This site asks a binder to handle grease and charge side by side. Its strands expose aromatic and small nonpolar residues among arginines and glutamates, and covering the first group risks taking water away from the second.

The target is peptide methionine sulfoxide reductase from Mycobacteriaceae, possibly a single domain of it: MVERVPEGWTRAIYNGRTYGLARTTRAGGRSIAIFAEELGGTDLISANVYRTVAADHLRACEMPTAKVLAFLRAWTPA

The starting binder is a 123-residue nanobody: QVQLVESGGGLAKPGGSLRLSCVATGTSLRISPLGWYRQAPGKDRELVAEIGAGGERYYADSVKGRFTISRDDAKNAVYLQMSDLKSEDTAVYYCNIFQFLRRGERLGAVDYWGQGTRVTVSS

Modelled complex:
Amino acid sequence: MVERVPEGWTRAIYNGRTYGLARTTRAGGRSIAIFAEELGGTDLISANVYRTVAADHLRACEMPTAKVLAFLRAWTPA
Amino acid sequence: QVQLVESGGGLAKPGGSLRLSCVATGTSLRISPLGWYRQAPGKDRELVAEIGAGGERYYADSVKGRFTISRDDAKNAVYLQMSDLKSEDTAVYYCNIFQFLRRGERLGAVDYWGQGTRVTVSS
């Protein structure tokens, strides 16, 4: 799911609105930071993914995990 | 104008404990991943521990079970409790804040670093 998000900044479309979507890989690949902000609006997506040998652990930042997952599933390149 | 000040380093014996502290000014820690890294002489800086805004903690395999990262957003601080210290833990320890900041129409990634606090573990 997070694999679809390119490293760095990209413009995204979600629910008919445009977002700036950023991904930064940290800690040698063990930590991935995700942030998206609605351009010209107020919506935000913020989460961290922690990669272990067994699994990826997504942690939404002060928002429901379902909100982040819905965005990550449905966004498309602008 | 973001500043990170580490403290709590020093000399310890094997099996001992130290608590590292990092206090930030010029930004809020509340929504940022916070980390502790270390650099031993002749080696690259490596991640020791990270705590996310949602409270998820990550530890390098070499410190798991011995070190605990925590955060106190009211004091704008992050801590590393180090127990069962080994000579291999000898390094300069750096506090880290990661943030996305607006740069024009885009967001750029920024890491802020402290000056470091030295930890020496020897008999």

Each chain is numbered sequentially, with no antibody scheme, and all substitutions are in the binder. Every structure here is a model, and every outcome is computed from it rather than measured.

## Candidate 1

What do p.Arg30Ser in CDR1 and p.Leu107Pro in CDR3 do together?

Prediction: They are expected to hurt. In the starting design, binder Arg30 forms a salt bridge with target Glu62, and Leu107 lies against target Ala22 and Phe35. The variant cannot be placed reliably, and either substitution could be responsible.

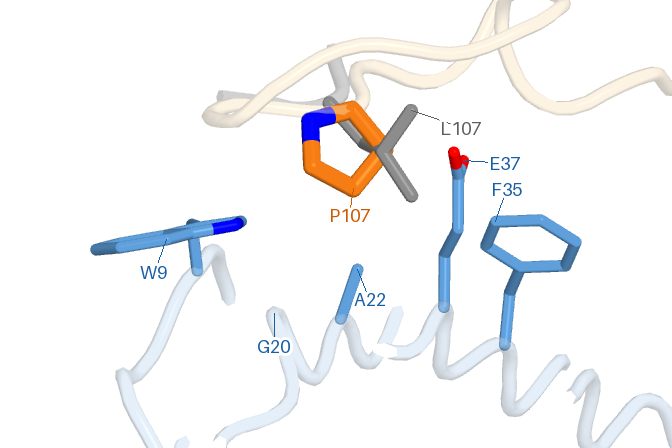
p.Leu107Pro is shown with the old side chain in gray, the new in orange, and target residues including Ala22 and Phe35 in blue. The close-ups each come from a single predicted structure, whose polar contacts are dashed; the text counts only contacts that most of the models share.

## Candidate 2

How does p.Ile31Leu in CDR1 fare with p.Tyr58Arg in CDR2?

Prediction: The pair is inferior by the score. Binder Ile31 only grazes target Glu62, whereas Tyr58 rests on target Tyr50 and Arg30, hydrogen bonding to the latter. Arginine there might repel target Arg30, but no dependable model emerges.

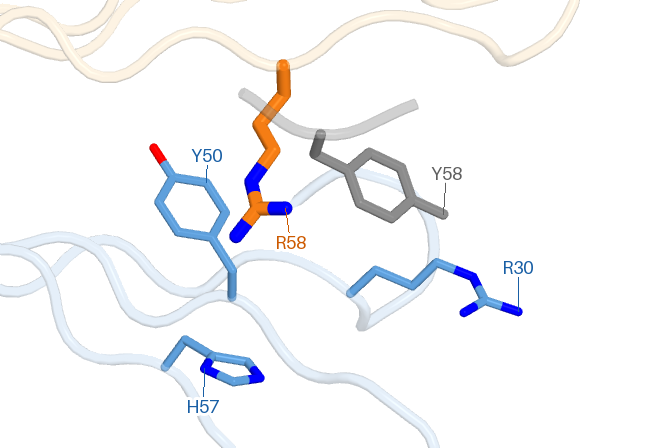
p.Tyr58Arg appears with target Arg30, Tyr50 and His57.

## Candidate 3

What follows from p.Asp111Leu in CDR3?

Prediction: It is predicted to destabilize the complex greatly. Binder Asp111 pairs with target Arg26. Leucine cannot balance that charge, a likely reason why the binding geometry becomes uncertain.

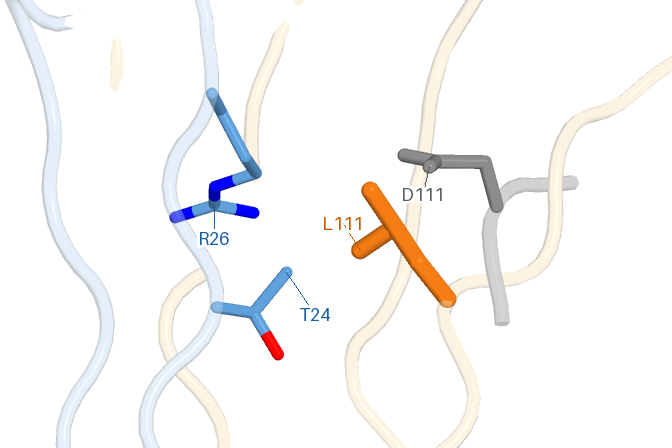
p.Asp111Leu is drawn with target Thr24 and Arg26.

## Candidate 4

What about p.Glu50Thr and p.Ala53Trp, both in CDR2?

Prediction: Expect them to hurt badly. Binder Glu50 bridges to target Arg26 and hydrogen bonds to target Ser31, while Ala53 touches target Cys61. Lost charge or added bulk could explain why no trustworthy complex is found.

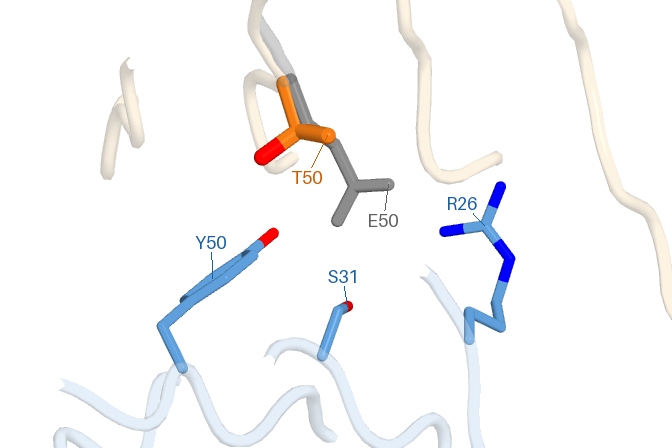
p.Glu50Thr is overlaid on the earlier pose, with target Arg26, Ser31 and Tyr50.

## Candidate 5

What happens with p.Pro33Asn in CDR1 and p.Arg106Pro in CDR3?

Prediction: The score is essentially unchanged, and neither is kept. Binder Asn33 hydrogen bonds to target Asn48, which proline only brushed, and Pro106 still meets target Trp9. CDR3 gains contacts with target Trp9, Phe35 and Glu37 but sheds others with Arg23 and Thr24, so the effects may cancel.

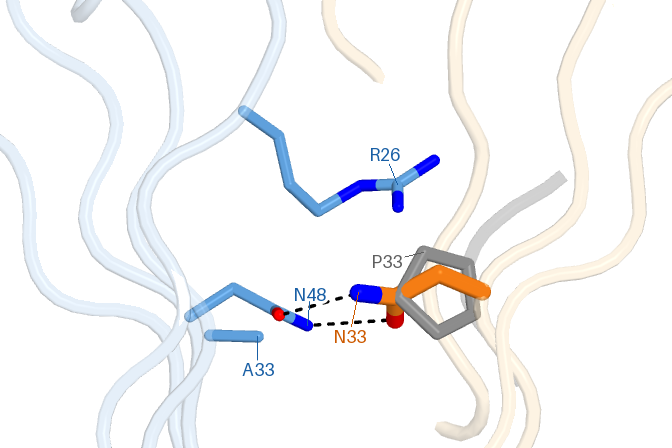
p.Pro33Asn is shown with target Arg26, Ala33 and Asn48.

## Candidate 6

How do p.Arg30Phe and the CDR3 substitution p.Ala109Ile perform?

Prediction: They are far inferior by the score. Phenylalanine cannot keep binder Arg30's salt bridge to target Glu62, and isoleucine may crowd target Thr24, which Ala109 touches. With placement unresolved, both explanations are tentative.

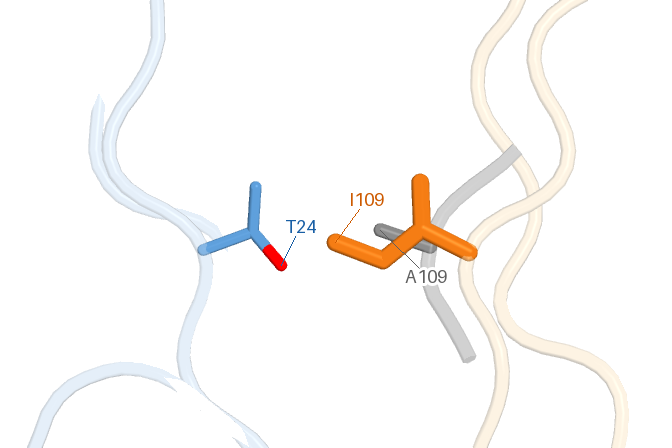
p.Ala109Ile is superimposed on the earlier pose beside target Thr24.

## Candidate 7

What comes of reversing two CDR3 charges with p.Arg102Glu and p.Arg106Glu?

Prediction: The reversal is predicted to destabilize the complex. Binder Arg102 pairs with target Glu37, and Arg106 lies against target Trp9. Glutamates could repel the acid and suit the ring less well, though the model is too uncertain to show this.

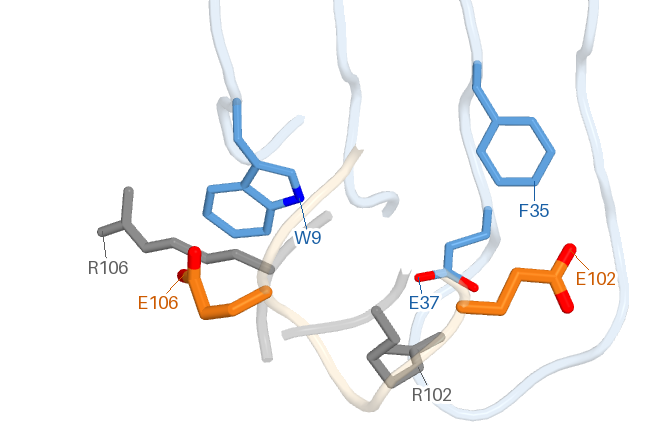
p.Arg102Glu and p.Arg106Glu are overlaid on the earlier pose, with target Trp9, Phe35 and Glu37.

## Candidate 8

What does p.Tyr58Asn do alone?

Prediction: It is expected to hurt. Asparagine can hydrogen bond but lacks the ring that covers target Arg30 and Tyr50. That surface probably matters, although the variant's position is unclear.

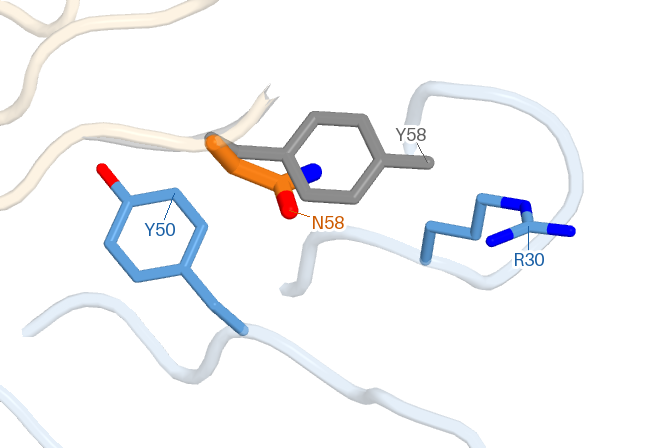
p.Tyr58Asn is laid onto the earlier pose near target Arg30 and Tyr50.

## Candidate 9

What about p.Phe100Trp with p.Ala109Pro in CDR3?

Prediction: The pair is predicted to stabilize the complex and becomes the current lead. Binder Trp100 keeps phenylalanine's contacts with target Ala22, Arg23, Thr24, Ala33 and Phe35, and adds Ile34. Pro109 stays against target Thr24 and may stiffen the loop. Elsewhere, binder Glu50 shifts its hydrogen bond from target Ser31 to Tyr50, and binder Tyr37 reaches target Ala27, while Ala53 and Glu56 lose some packing. Credit cannot yet be divided.

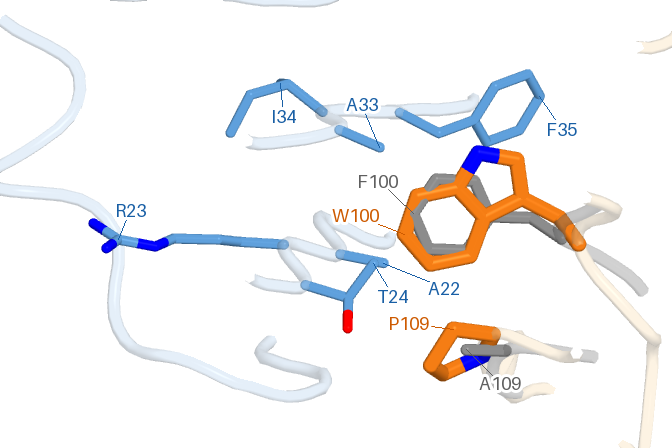
p.Phe100Trp and p.Ala109Pro appear with target Ala22, Arg23, Thr24, Ala33, Ile34 and Phe35.

## Candidate 10

How do p.Asn96Tyr and p.Leu107Val in CDR3 compare with the current lead?

Prediction: They are inferior by the score. Binder Asn96 hydrogen bonds to target Arg26, which tyrosine hardly reaches. Val107 retains contact with target Phe35, so the missing bond is the likelier cause.

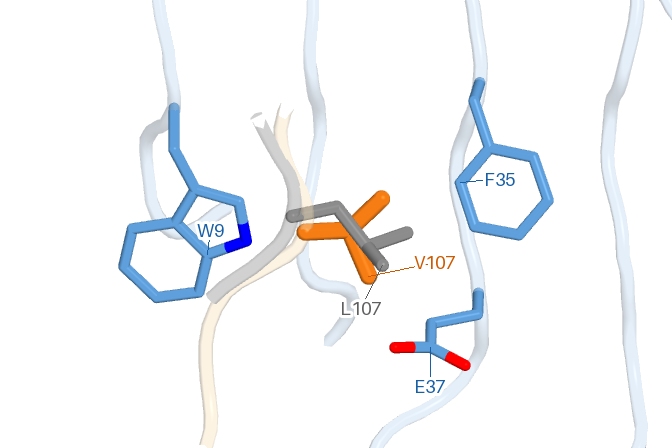
p.Leu107Val is drawn with target Trp9, Phe35 and Glu37.

## Candidate 11

What results from p.Pro33Ala with p.Tyr58Arg?

Prediction: The combination is expected to hurt. Binder Ala33 loses proline's faint contact with target Asn48, and Arg58 keeps target Tyr50 but not Thr52. Binder Tyr37 also leaves target Ala27, and binder Glu50 leaves target Tyr50, suggesting a wider loosening.

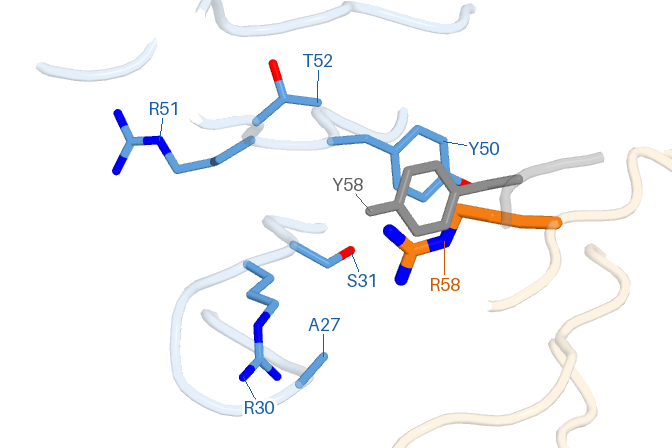
p.Tyr58Arg is shown with target residues including Arg30, Tyr50 and Thr52.

## Candidate 12

What does p.Pro33Asn do by itself?

Prediction: It is expected to help, and it joins the current lead. The new amide hydrogen bonds to target Asn48, something proline's side chain cannot do. Candidate 5 makes the same bond without a gain, perhaps because of its second substitution or different background.

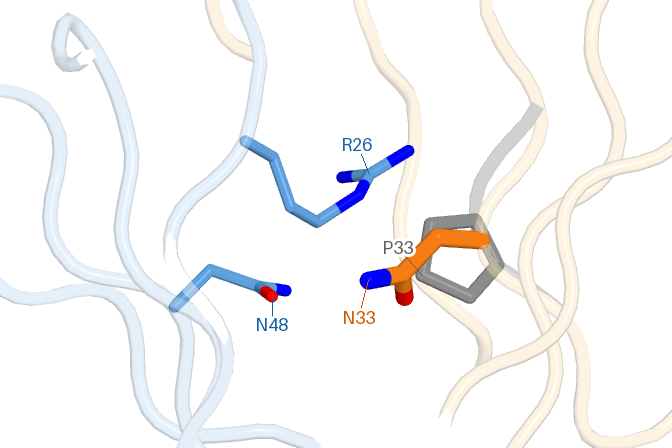
p.Pro33Asn appears with target Arg26 and Asn48.

## Candidate 13

What if p.Trp100Phe restores the original residue?

Prediction: The reversion is predicted to destabilize the complex. The smaller ring loses target Ile34, although binder Leu107 picks up target Glu37. This isolates a benefit of tryptophan, probably its broader coverage of the strands.

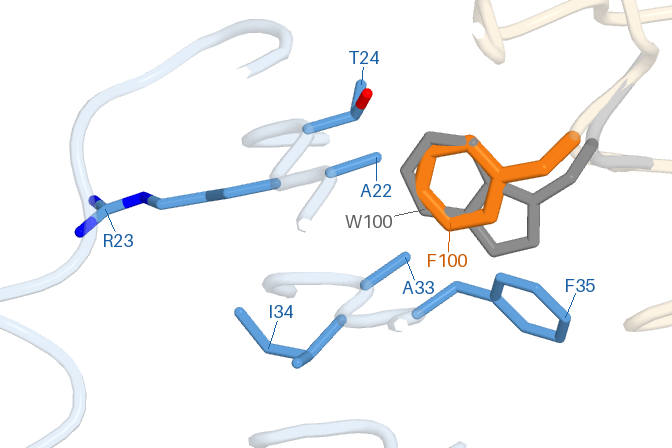
p.Trp100Phe is drawn with target Ala22, Arg23, Thr24, Ala33, Ile34 and Phe35.

## Candidate 14

How do p.Glu56Asp and p.Tyr58Leu in CDR2 fare?

Prediction: The score marks them as inferior. Binder Asp56 adds a salt bridge to target Arg59, which glutamate merely leans on, and Leu58 touches target Arg30 as well as Tyr50. These gains do not explain the decline; losing the aromatic ring might.

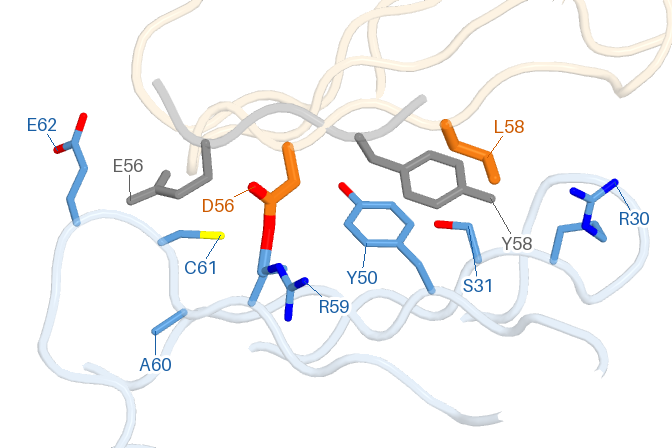
p.Glu56Asp and p.Tyr58Leu are shown with target residues including Arg30, Tyr50 and Arg59.

## Candidate 15

What is the effect of p.Ala53Asn with p.Trp100Gln?

Prediction: Severe destabilization is predicted. Binder Ala53 only skims target Glu62, whereas Trp100 spans the patch around target Ala22 and Phe35. Swapping that ring for a flexible, polar chain is the main suspect, but no reliable arrangement is found.

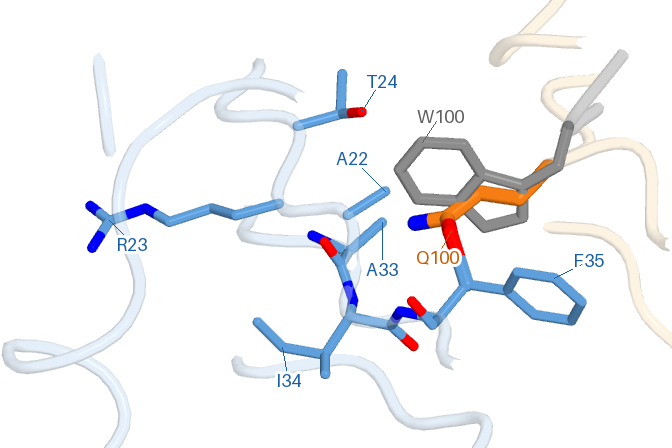
p.Trp100Gln appears with target Ala22, Arg23, Thr24, Ala33, Ile34 and Phe35.

## Candidate 16

What about p.Tyr58Gln together with p.Asp111Ser?

Prediction: This is expected to hurt greatly. Binder Gln58 still meets target Tyr50, and binder Glu50 regains its bond to target Ser31. Ser111, however, loses the salt bridge to target Arg26 and finds no stable partner. As in candidate 3, the missing carboxylate probably weighs heavily.

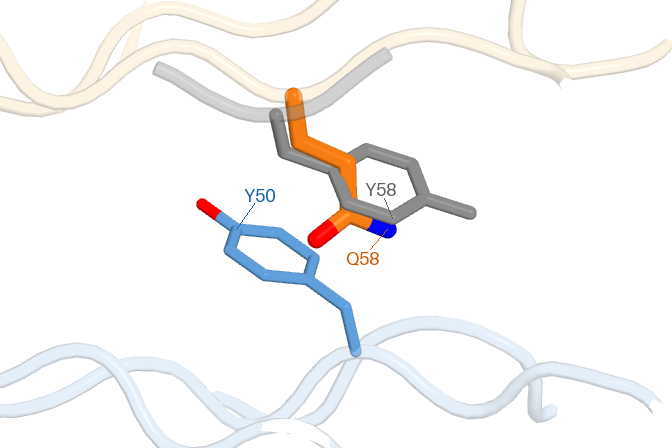
p.Tyr58Gln is drawn beside target Tyr50.

## Candidate 17

How does p.Ala53Pro perform with p.Leu107Ile?

Prediction: The pair is superior by the score and enters the current lead. Binder Pro53 settles against target Cys61 and Glu62, where alanine only skimmed Glu62. Ile107 keeps target Phe35 and adds Glu37, while binder Glu105 leaves target Trp9. Either compact side chain could be improving the fit.

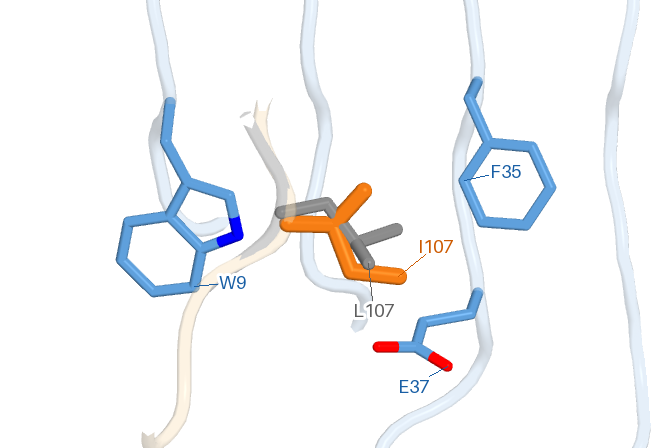
p.Leu107Ile is shown with target Trp9, Phe35 and Glu37.

## Candidate 18

What does p.Asn96Ile do?

Prediction: It is predicted to destabilize the complex sharply. Isoleucine cannot make asparagine's hydrogen bond to target Arg26, and binder Glu50's salt bridge to that arginine disappears too. Binder Ile107 loses target Glu37, while Tyr58 gains target His57. Asn96 seems to support a polar network around target Arg26.

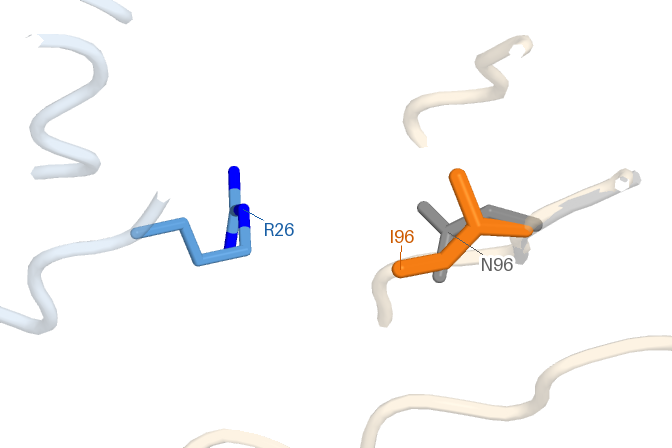
p.Asn96Ile appears beside target Arg26.

## The resulting design

Candidate 17 is the best overall, carrying p.Pro33Asn, p.Ala53Pro, p.Phe100Trp, p.Leu107Ile and p.Ala109Pro. It is far superior to the start by the score, with a confidently modeled interface.

Its sequence: QVQLVESGGGLAKPGGSLRLSCVATGTSLRISNLGWYRQAPGKDRELVAEIGPGGERYYADSVKGRFTISRDDAKNAVYLQMSDLKSEDTAVYYCNIFQWLRRGERIGPVDYWGQGTRVTVSS

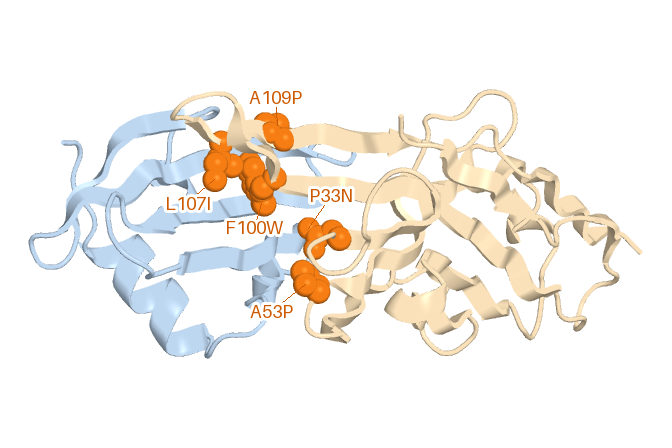
The whole complex shows the target in pale blue, the binder in pale orange, and side chains that differ from the start as orange spheres.

## What this target wants

The predictions favor surrounding target Arg26 with polar partners: carboxylates at binder positions 50 and 111 and an amide at 96. They also favor a broad aromatic over the neighboring strands, with binder Trp100 ahead of phenylalanine, flanked by Phe98, Ile107 and Pro109.

Around these, the models favor binder Asn33 bonded to target Asn48, Tyr58 against target Tyr50, and Arg102 paired with target Glu37. Binder Pro53 fits beside target Cys61 and Glu62, though its benefit, like those of Ile107 and Pro109, is never isolated.

The predictions argue against nonpolar replacements for the partners of target Arg26, a smaller side chain at binder position 100, giving up binder Tyr58, and making positions 102 and 106 both acidic. An added salt bridge does not guarantee a better predicted complex.